Student: The target is an EthD domain-containing protein from Auriculariales sp. MPI-PUGE-AT-0066: MPHVAYFVYPNTPGARFDIEYYNTTHFQLLESHWKHLGLESWSVTSFAGDASAPYVAMGTIVWKDEQSAKIAMTPENGFDKILGDIPNYTDIKPIAFAGPQTARSA

The starting binder is a nanobody, numbered sequentially: QVQLVESGGGLVQAEGSLRLSCLVSGDSLDALLLGWYRQAPGKQREFVARILFTGTKNYADSVRGRFTISKDNSKKTLYLQMGSLQPEDTAVYYCRLSSLGDYWGQGTQVTVSS

The predicted pose of the binder on its target:
């Protein structure tokens, strides 16, 4: 069962969010650590076009199963370096959560 | 703005126990990663234990079964319960919080005598 983590960035007045760095440099860093650890896909969604949205952006990361996600999100597999990169693109403290993807279309 | 203050270190006999505390101010314990690391003289800082945002707890092989990480969100405190201590556990122990940025405490000395 695919396992998904979400990192959402609250819409914070005056805060910086560099979407180009996030889309490219940050996720290239993430792939460099995780692409061989059951990473299936990732995506970034921007909400910057809606000033009333509760979040400015969201990163979505999909692993083939929960065990793959647990292994990936360890210091030995670069999770600390991925988290340490956050200040390079934003002042916003992300909210993170994860769970099984119980249904999806083909 | 985030500050981490460790306490509970000291001198203890082998096979003894200690409980380390890390008080977090300026933020909440809703961090992406909360953890304990240690550094013995002349060695690199090494991972000891952590709690991820998923609630998953991980331990270094050298401490598994002897150490327990926990947190109390109401007290904004991260704990490390250390049991069956051995001389090789002697180190400065550091608390870590990762959320916006990466924050470390000043460390607390744990010395285990034989």
């Amino acid at each position: 069962m695919p396992h998904v983590a979400y990192f959402v960035y609250p819409n914070t007045p005056g805060a910086r969010f560099d979407i180009e760095y996030y889309n490219t440099t940050h996720f290239q860093l993430l792939e460099s650590h995780w692409k061989h650890l059951g990473l299936e896909s990732w995506s970034v969604t921007s909400f910057a076009g809606d000033a009333s949205a509760p979040y400015v952006a969201m990163g979505t990361i999909v692993w083939k199963d929960e065990q793959s996600a647990k292994i990936a999100m360890t210091p030995e597999n670069g999770f600390d370096k991925i988290l340490g990169d956050i200040p390079n693109y934003t002042d916003i403290k992300p909210i993170a959560f994860a769970g099984p993807q119980t249904a999806r279309s083909a | 703005q985030v500050q981490l203050v460790e306490s509970g270190g000291g001198l203890v006999q082998a096979e003894g126990s200690l409980r380390l505390s890390c008080l977090v101010s300026g933020d909440s314990l809703d961090a992406l990663l909360l953890g304990w690391y240690r550094q013995a003289p002349g060695k690199q800082r090494e991972f000891v234990a952590r709690i991820l945002f998923t609630g998953t707890k991980n331990y270094a092989d050298s401490v598994r079964g002897r150490f327990t990480i926990s947190k109390d969100n109401s007290k904004k405190t991260l704990y490390l319960q250390m049991g069956s201590l051995q001389p090789e556990d002697t180190a400065v122990y550091y608390c870590r919080l990762s959320s916006l940025g990466d924050y470390w405490g000043q460390g607390t000395q744990v010395t285990v005598s034989s």

Tutor: All the structures and binding effects we discuss are computed, not measured.

Student: True or false: p.Phe53Leu/p.Arg96Leu weakens the nanobody's predicted binding.

Tutor: True, greatly. In the starting design, Phe53 in CDR2 nestles among the target's Phe7, Met73, Phe79, Ala96 and Phe97, while Arg96 in CDR3 forms a salt bridge with the target's Asp80. The variant has no reliable binding pose. It gives up both a ring and a charge, and either loss could be responsible.

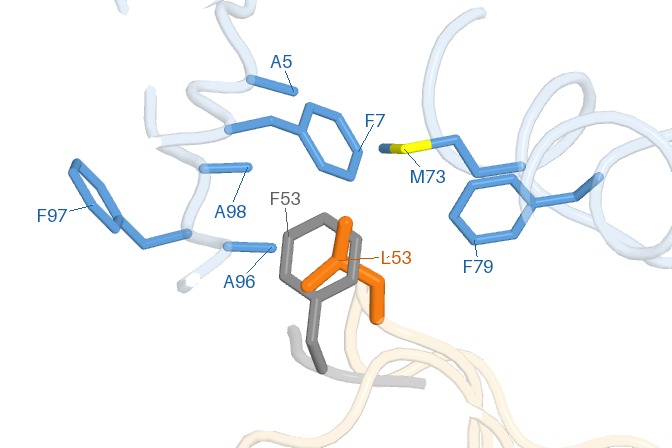
Position 53 in p.Phe53Leu, with the old side chain gray, the new one orange, and target residues including Phe7, Met73 and Phe79 blue. In every panel, a dashed line is a polar contact in that particular model; the discussion ignores those that don't recur across predictions.

Student: Is the predicted effect of p.Gly101Tyr on affinity positive, negative, or null?

Tutor: Positive. Gly101 in CDR3 makes no lasting contact, whereas tyrosine rests against the target's Pro87. Aromatic rings pair well with proline, which probably explains the gain. Elsewhere, the binder's Leu33 picks up target Pro75, and its Leu52 loosens from target Met73. This variant becomes the incumbent, the best design so far, on which new mutations are made.

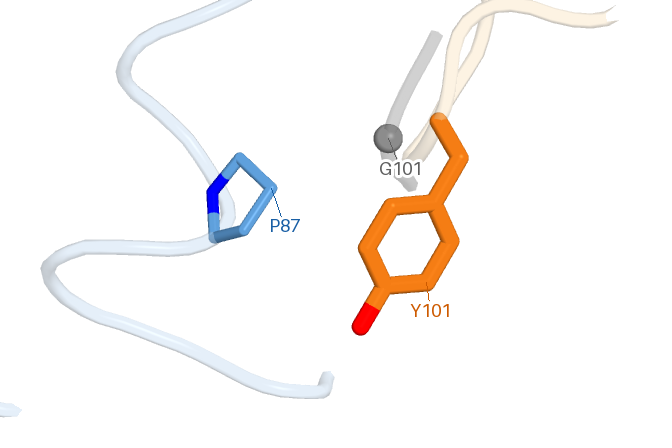
p.Gly101Tyr beside the target's Pro87.

Student: Should I expect p.Leu33Trp/p.Ser99Gln to leave binding intact, or change it?

Tutor: Expect a change, much for the worse. Leu33 in CDR1 lies against the target's Pro75, and Ser99 in CDR3 against its Lys93. With both enlarged, no convincing complex emerges. Crowding at either site is plausible.

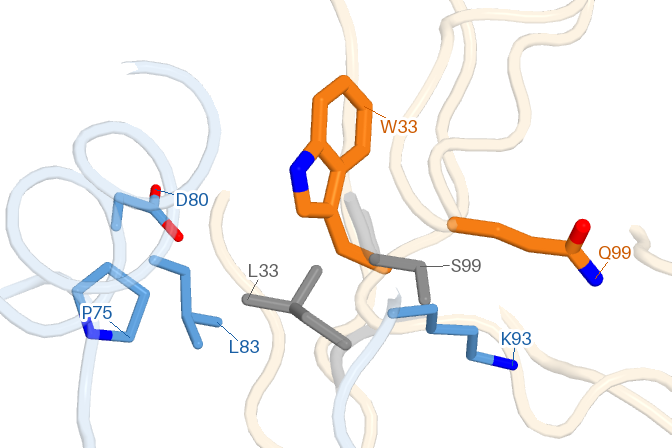
p.Leu33Trp/p.Ser99Gln with target residues Pro75, Asp80, Leu83 and Lys93.

Student: Does p.Phe53Lys leave the modelled affinity intact?

Tutor: No, it drops steeply, and the pose becomes uncertain. Lysine brings a charge to the nonpolar patch around the target's Phe7, Met73 and Phe79, where burying it should be costly. This time the mutation stands alone, so we can say that Phe53 matters.

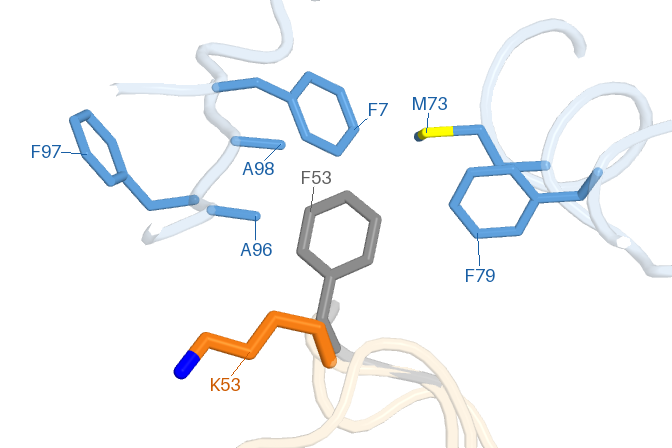
p.Phe53Lys laid onto the earlier design's pose, near the target's Phe7, Met73, Phe79 and Phe97.

Student: True or false: p.Asp27Val/p.Tyr101Trp makes it a weaker binder in the predictions.

Tutor: True, far weaker, with no dependable pose. Valine cannot keep the salt bridge from Asp27 in CDR1 to the target's Lys93, and tryptophan may be too broad for tyrosine's place at target Pro87. Their effects cannot be separated here.

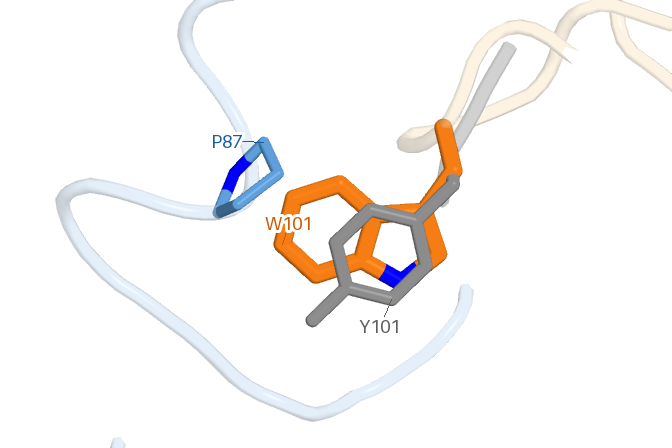
p.Tyr101Trp laid onto the earlier design's pose, beside the target's Pro87.

Student: Is the computed effect of p.Leu100Phe positive, negative, or null?

Tutor: Strongly negative. Leu100 in CDR3 leans on the target's Asp91, but with phenylalanine the nanobody finds no clear placement. Both side chains are hydrophobic, so I suspect the rigid ring is too large for the space beside this target loop.

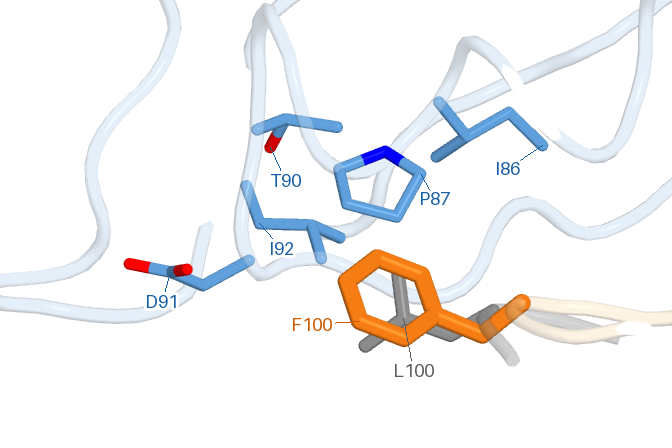
p.Leu100Phe with the target's Ile86, Pro87 and Asp91.

Student: Should I expect p.Leu52Trp/p.Ser99Asn to preserve binding, or change it?

Tutor: Change it, with a large predicted loss. Leu52 in CDR2 only grazes the target's Met73, and Ser99 touches its Lys93. The variant cannot be positioned with confidence. A light contact need not mean room for tryptophan, though the asparagine could equally be at fault.

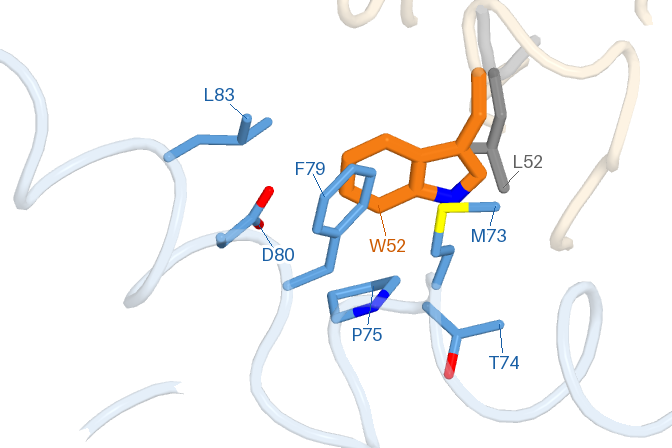
p.Leu52Trp near the target's Met73, Pro75 and Phe79.

Student: Does p.Arg50Lys/p.Leu52Phe leave predicted affinity intact?

Tutor: No, it falls sharply. In the incumbent, Arg50 in CDR2 lies against the target's Pro75 and forms a salt bridge with its Glu76. Lysine keeps the charge but lacks arginine's flat, hydrogen-bonding tip, while phenylalanine adds bulk near target Met73. Either might explain why no trustworthy pose remains.

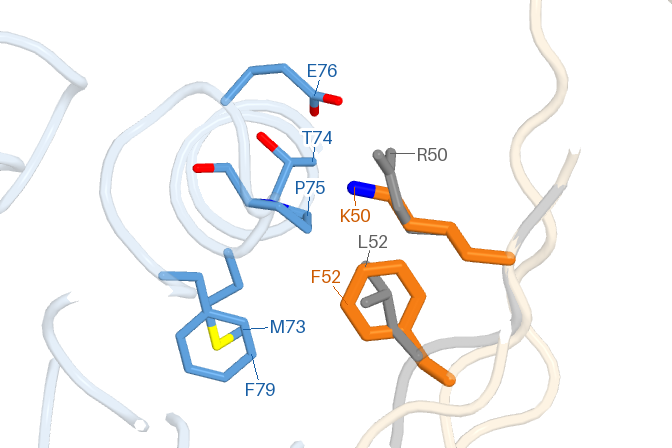
p.Arg50Lys/p.Leu52Phe laid onto the earlier design's pose, with the target's Met73, Pro75 and Glu76.

Student: True or false: p.Leu32Val/p.Tyr101Trp weakens modelled binding.

Tutor: True, severely, and the binding mode is unresolved. Leu32 in CDR1 reaches the target's Leu83, and the shorter valine may fall short. But this variant again puts tryptophan by target Pro87, so I cannot blame valine alone.

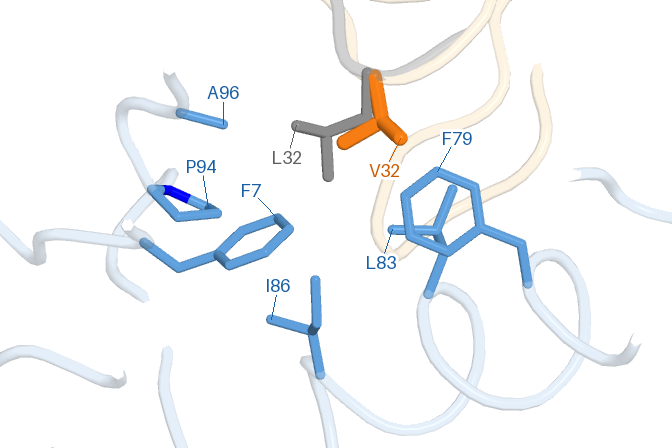
p.Leu32Val laid onto the earlier design's pose, near the target's Phe7, Leu83 and Pro94.

Student: Is the predicted effect of p.Leu52Gln positive, negative, or null?

Tutor: Negative. Where leucine brushes the target's Met73, glutamine makes a hydrogen bond to that residue's backbone, but the binder's Leu33 loses target Pro75. The new bond may not repay the cost of taking a polar group out of water.

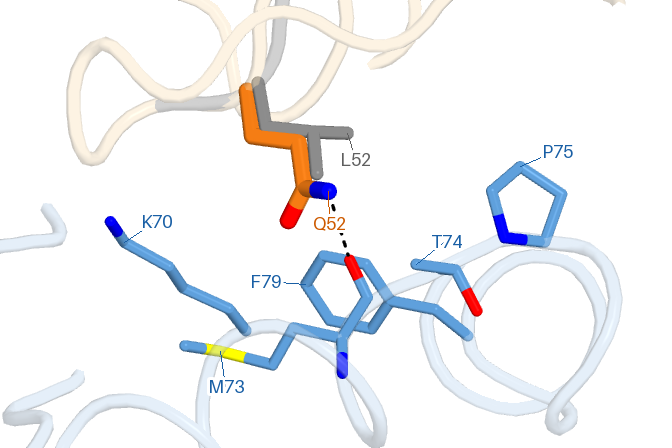
p.Leu52Gln with the target's Met73, Pro75 and Phe79.

Student: Should I expect p.Ser99Ala to leave binding intact, or change it?

Tutor: Expect it to become much worse. Ser99 sits against the target's Lys93, and removing just its hydroxyl leaves no credible pose. That contact hardly explains so large a loss. Perhaps the hydroxyl suits the charged surroundings or helps shape CDR3.

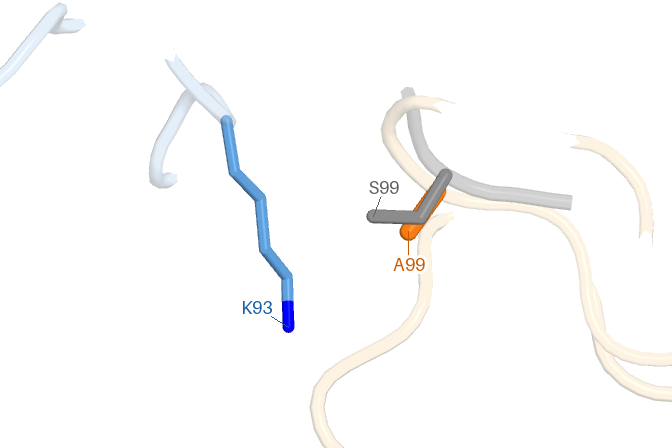
p.Ser99Ala beside the target's Lys93.

Student: Does p.Leu100Gly/p.Asp102Asn leave the computed affinity intact?

Tutor: No, it drops a long way, and the complex is no longer well defined. Glycine removes the side chain touching the target's Asp91 and may make CDR3 floppier. The binder's Asp102 has no stable target contact, but its charge could matter indirectly.

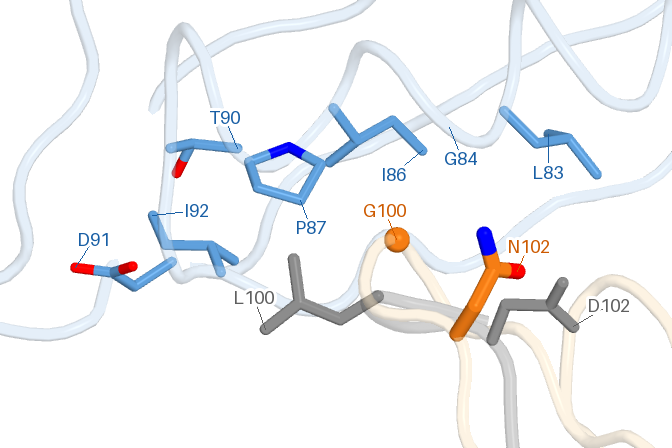
p.Leu100Gly/p.Asp102Asn with target residues including Ile86, Pro87 and Asp91.

Student: True or false: p.Leu100Val weakens predicted binding.

Tutor: False, it strengthens it. Leucine contacts only the target's Asp91, while valine meets Ile86, Pro87, Asp91 and Lys93. The binder's Tyr101 also gains a hydrogen bond to Asp91. A compact side chain seems to let CDR3 settle closer, which fits the result with phenylalanine. Val100 joins Tyr101 in the incumbent.

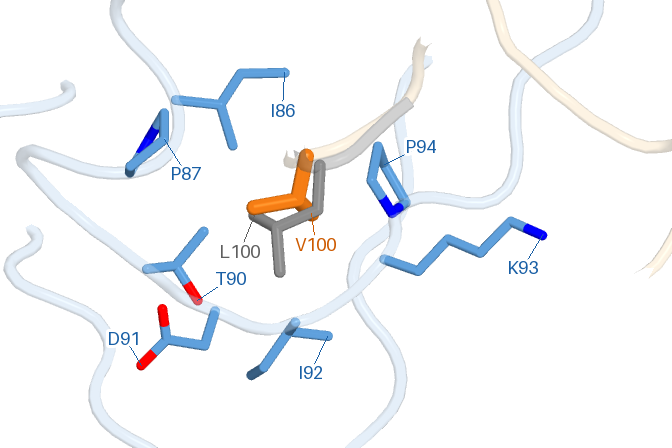
p.Leu100Val among the target's Ile86, Pro87, Asp91 and Lys93.

Student: Is the modelled effect of p.Ser99Asp positive, negative, or null?

Tutor: Essentially null. Aspartate keeps serine's contact with the target's Lys93 and adds a salt bridge. The binder's Leu33 gains target Leu83, its framework Phe47 gains Pro75, and its Arg50 bonds to the backbone of Met73. However, the binder's Asp30 loses a backbone hydrogen bond to Lys93. The changes may cancel, and the incumbent stays.

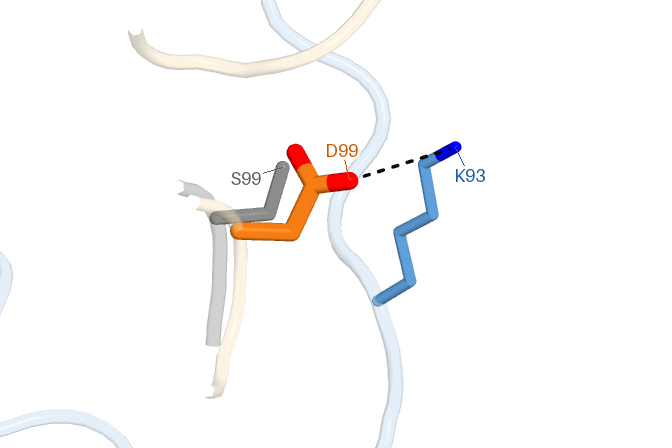
p.Ser99Asp beside the target's Lys93.

Student: Should I expect p.Thr54Asp to preserve binding, or change it?

Tutor: The prediction is a change, greatly for the worse. Thr54 in CDR2 skims the target's Met73 and Ala98, and aspartate skims Ala96 and Ala98. The binder's Arg50 even gains a hydrogen bond to the Met73 backbone. These small shifts don't account for the loss, but an unpaired charge beside the nonpolar patch might.

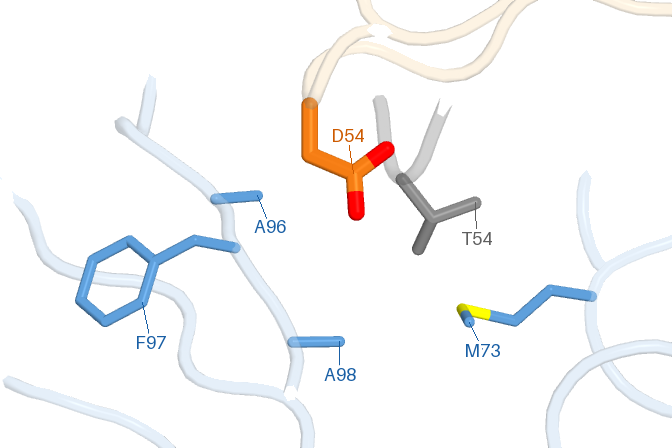
p.Thr54Asp near the target's Met73, Ala96, Phe97 and Ala98.

Student: Does p.Ser98His/p.Ser99Asp leave predicted affinity intact?

Tutor: No, affinity actually increases. Ser98 in CDR3 scarcely reaches the target's Leu83, while histidine lies firmly against it. Asp99 again pairs with target Lys93, and the extra contacts from the binder's Leu33, Phe47 and Arg50 return. Since p.Ser99Asp alone changes little, histidine appears to make the difference, at least alongside Asp99, perhaps by covering Leu83. Both mutations enter the incumbent.

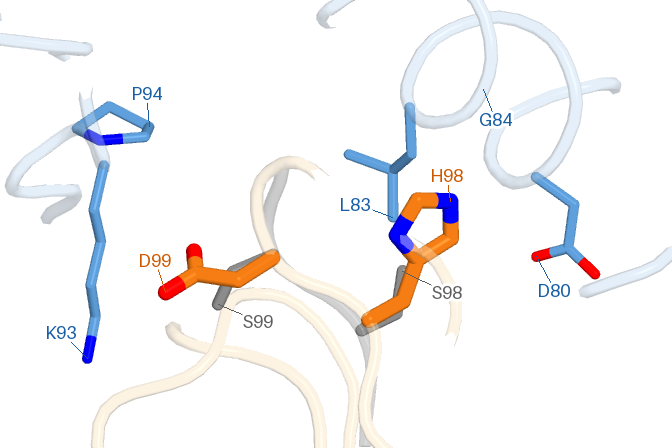
p.Ser98His/p.Ser99Asp with target residues including Asp80, Leu83 and Lys93.

Student: True or false: p.Asp27Asn makes it a weaker binder in the predictions.

Tutor: False; binding barely shifts. The salt bridge to the target's Lys93 fades to a faint contact, so it seems dispensable here, possibly because the binder's Asp99 also pairs with that lysine. With nothing gained, the incumbent keeps Asp27.

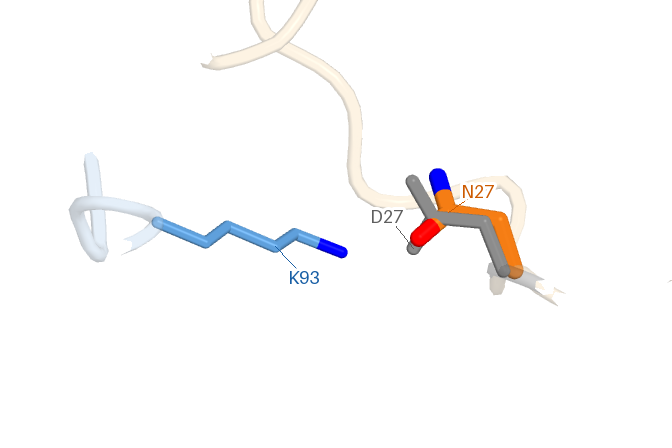
p.Asp27Asn beside the target's Lys93.

Student: Is the computed effect of p.His98Leu/p.Tyr101Gly positive, negative, or null?

Tutor: Negative. Leu98 still touches the target's Leu83 and adds Asp80, but glycine gives up tyrosine's contact with Pro87 and its hydrogen bond to Asp91. The interface also shifts: the binder's Leu32 and Phe47 lose contacts, Leu33 trades target Leu83 for Pro75, and Arg50 gains target Thr74 and Glu76. Losing tyrosine is a likely cause, given its earlier benefit, though leucine may contribute.

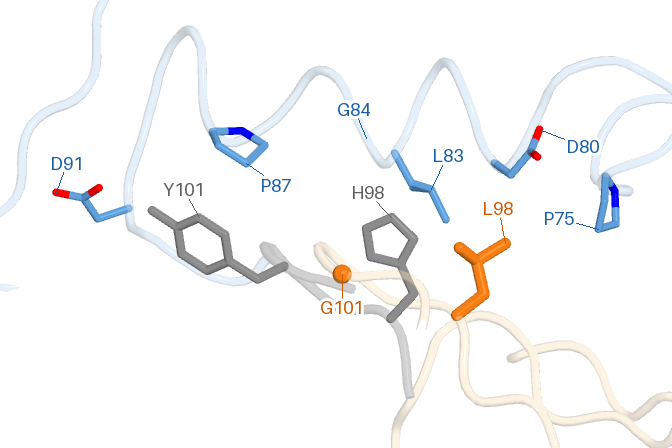
p.His98Leu/p.Tyr101Gly with the target's Asp80, Leu83, Pro87 and Asp91.

Student: Should I expect p.Leu32Ala to leave binding intact, or change it?

Tutor: Expect a large change for the worse. Leu32 now spans the target's Phe7, Leu83 and Pro94, and with alanine no pose is persuasive. A methyl group probably leaves that hydrophobic space unfilled.

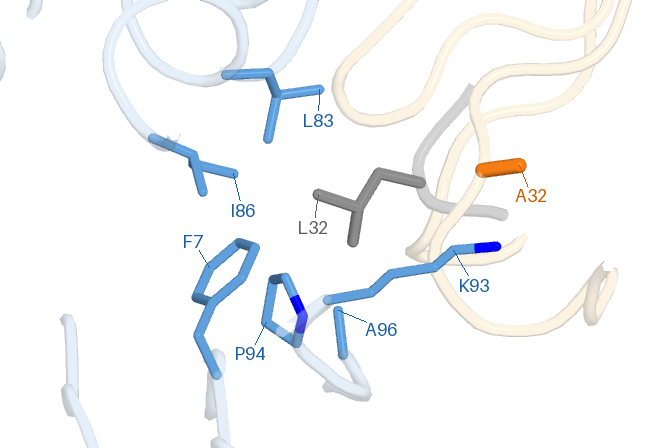
p.Leu32Ala near the target's Phe7, Leu83 and Pro94.

Student: Which design comes out best overall?

Tutor: The one carrying p.Ser98His/p.Ser99Asp/p.Leu100Val/p.Gly101Tyr, all in CDR3: QVQLVESGGGLVQAEGSLRLSCLVSGDSLDALLLGWYRQAPGKQREFVARILFTGTKNYADSVRGRFTISKDNSKKTLYLQMGSLQPEDTAVYYCRLHDVYDYWGQGTQVTVSS

It is predicted to bind far better than the starting nanobody, although confidence in its interface is only moderate.

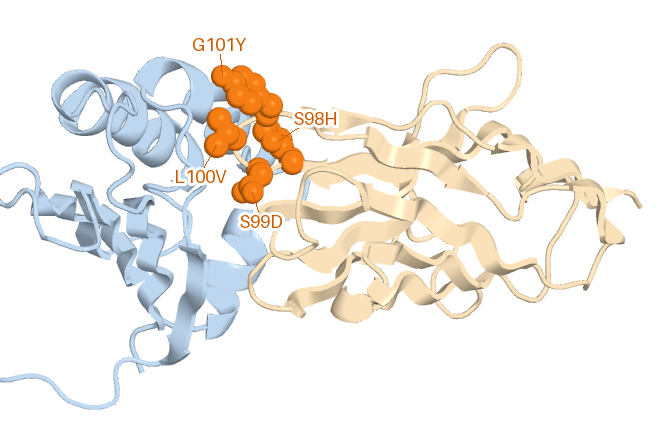
The whole final complex, with the target pale blue, the binder pale orange, and side chains that differ from the start as orange spheres.

Student: What does this target want from a binder?

Tutor: The predictions favor well-fitted nonpolar side chains at the core: Phe53 against the target's Phe7, Met73, Phe79, Ala96 and Phe97, Leu32 against its Phe7, Leu83 and Pro94, and Leu52 beside its Met73 and Phe79.

In CDR3, they favor histidine at 98 over target Leu83, serine or aspartate at 99 by Lys93, a compact valine at 100 against Ile86 and Pro87, and tyrosine at 101 reaching Pro87 and Asp91. The binder's Arg50 and Arg96 both pair with target Asp80 in the final design, though neither is varied alone, and the charge at 27 looks optional.

They disfavor lysine at 53, aspartate at 54, glutamine at 52, alanine at 32 or 99, and phenylalanine at 100. Large aromatic replacements at 33 and 52, and tryptophan at 101, also fare badly, but only appear alongside other mutations. Overall, close fit seems to count for more than added bulk or an extra polar bond.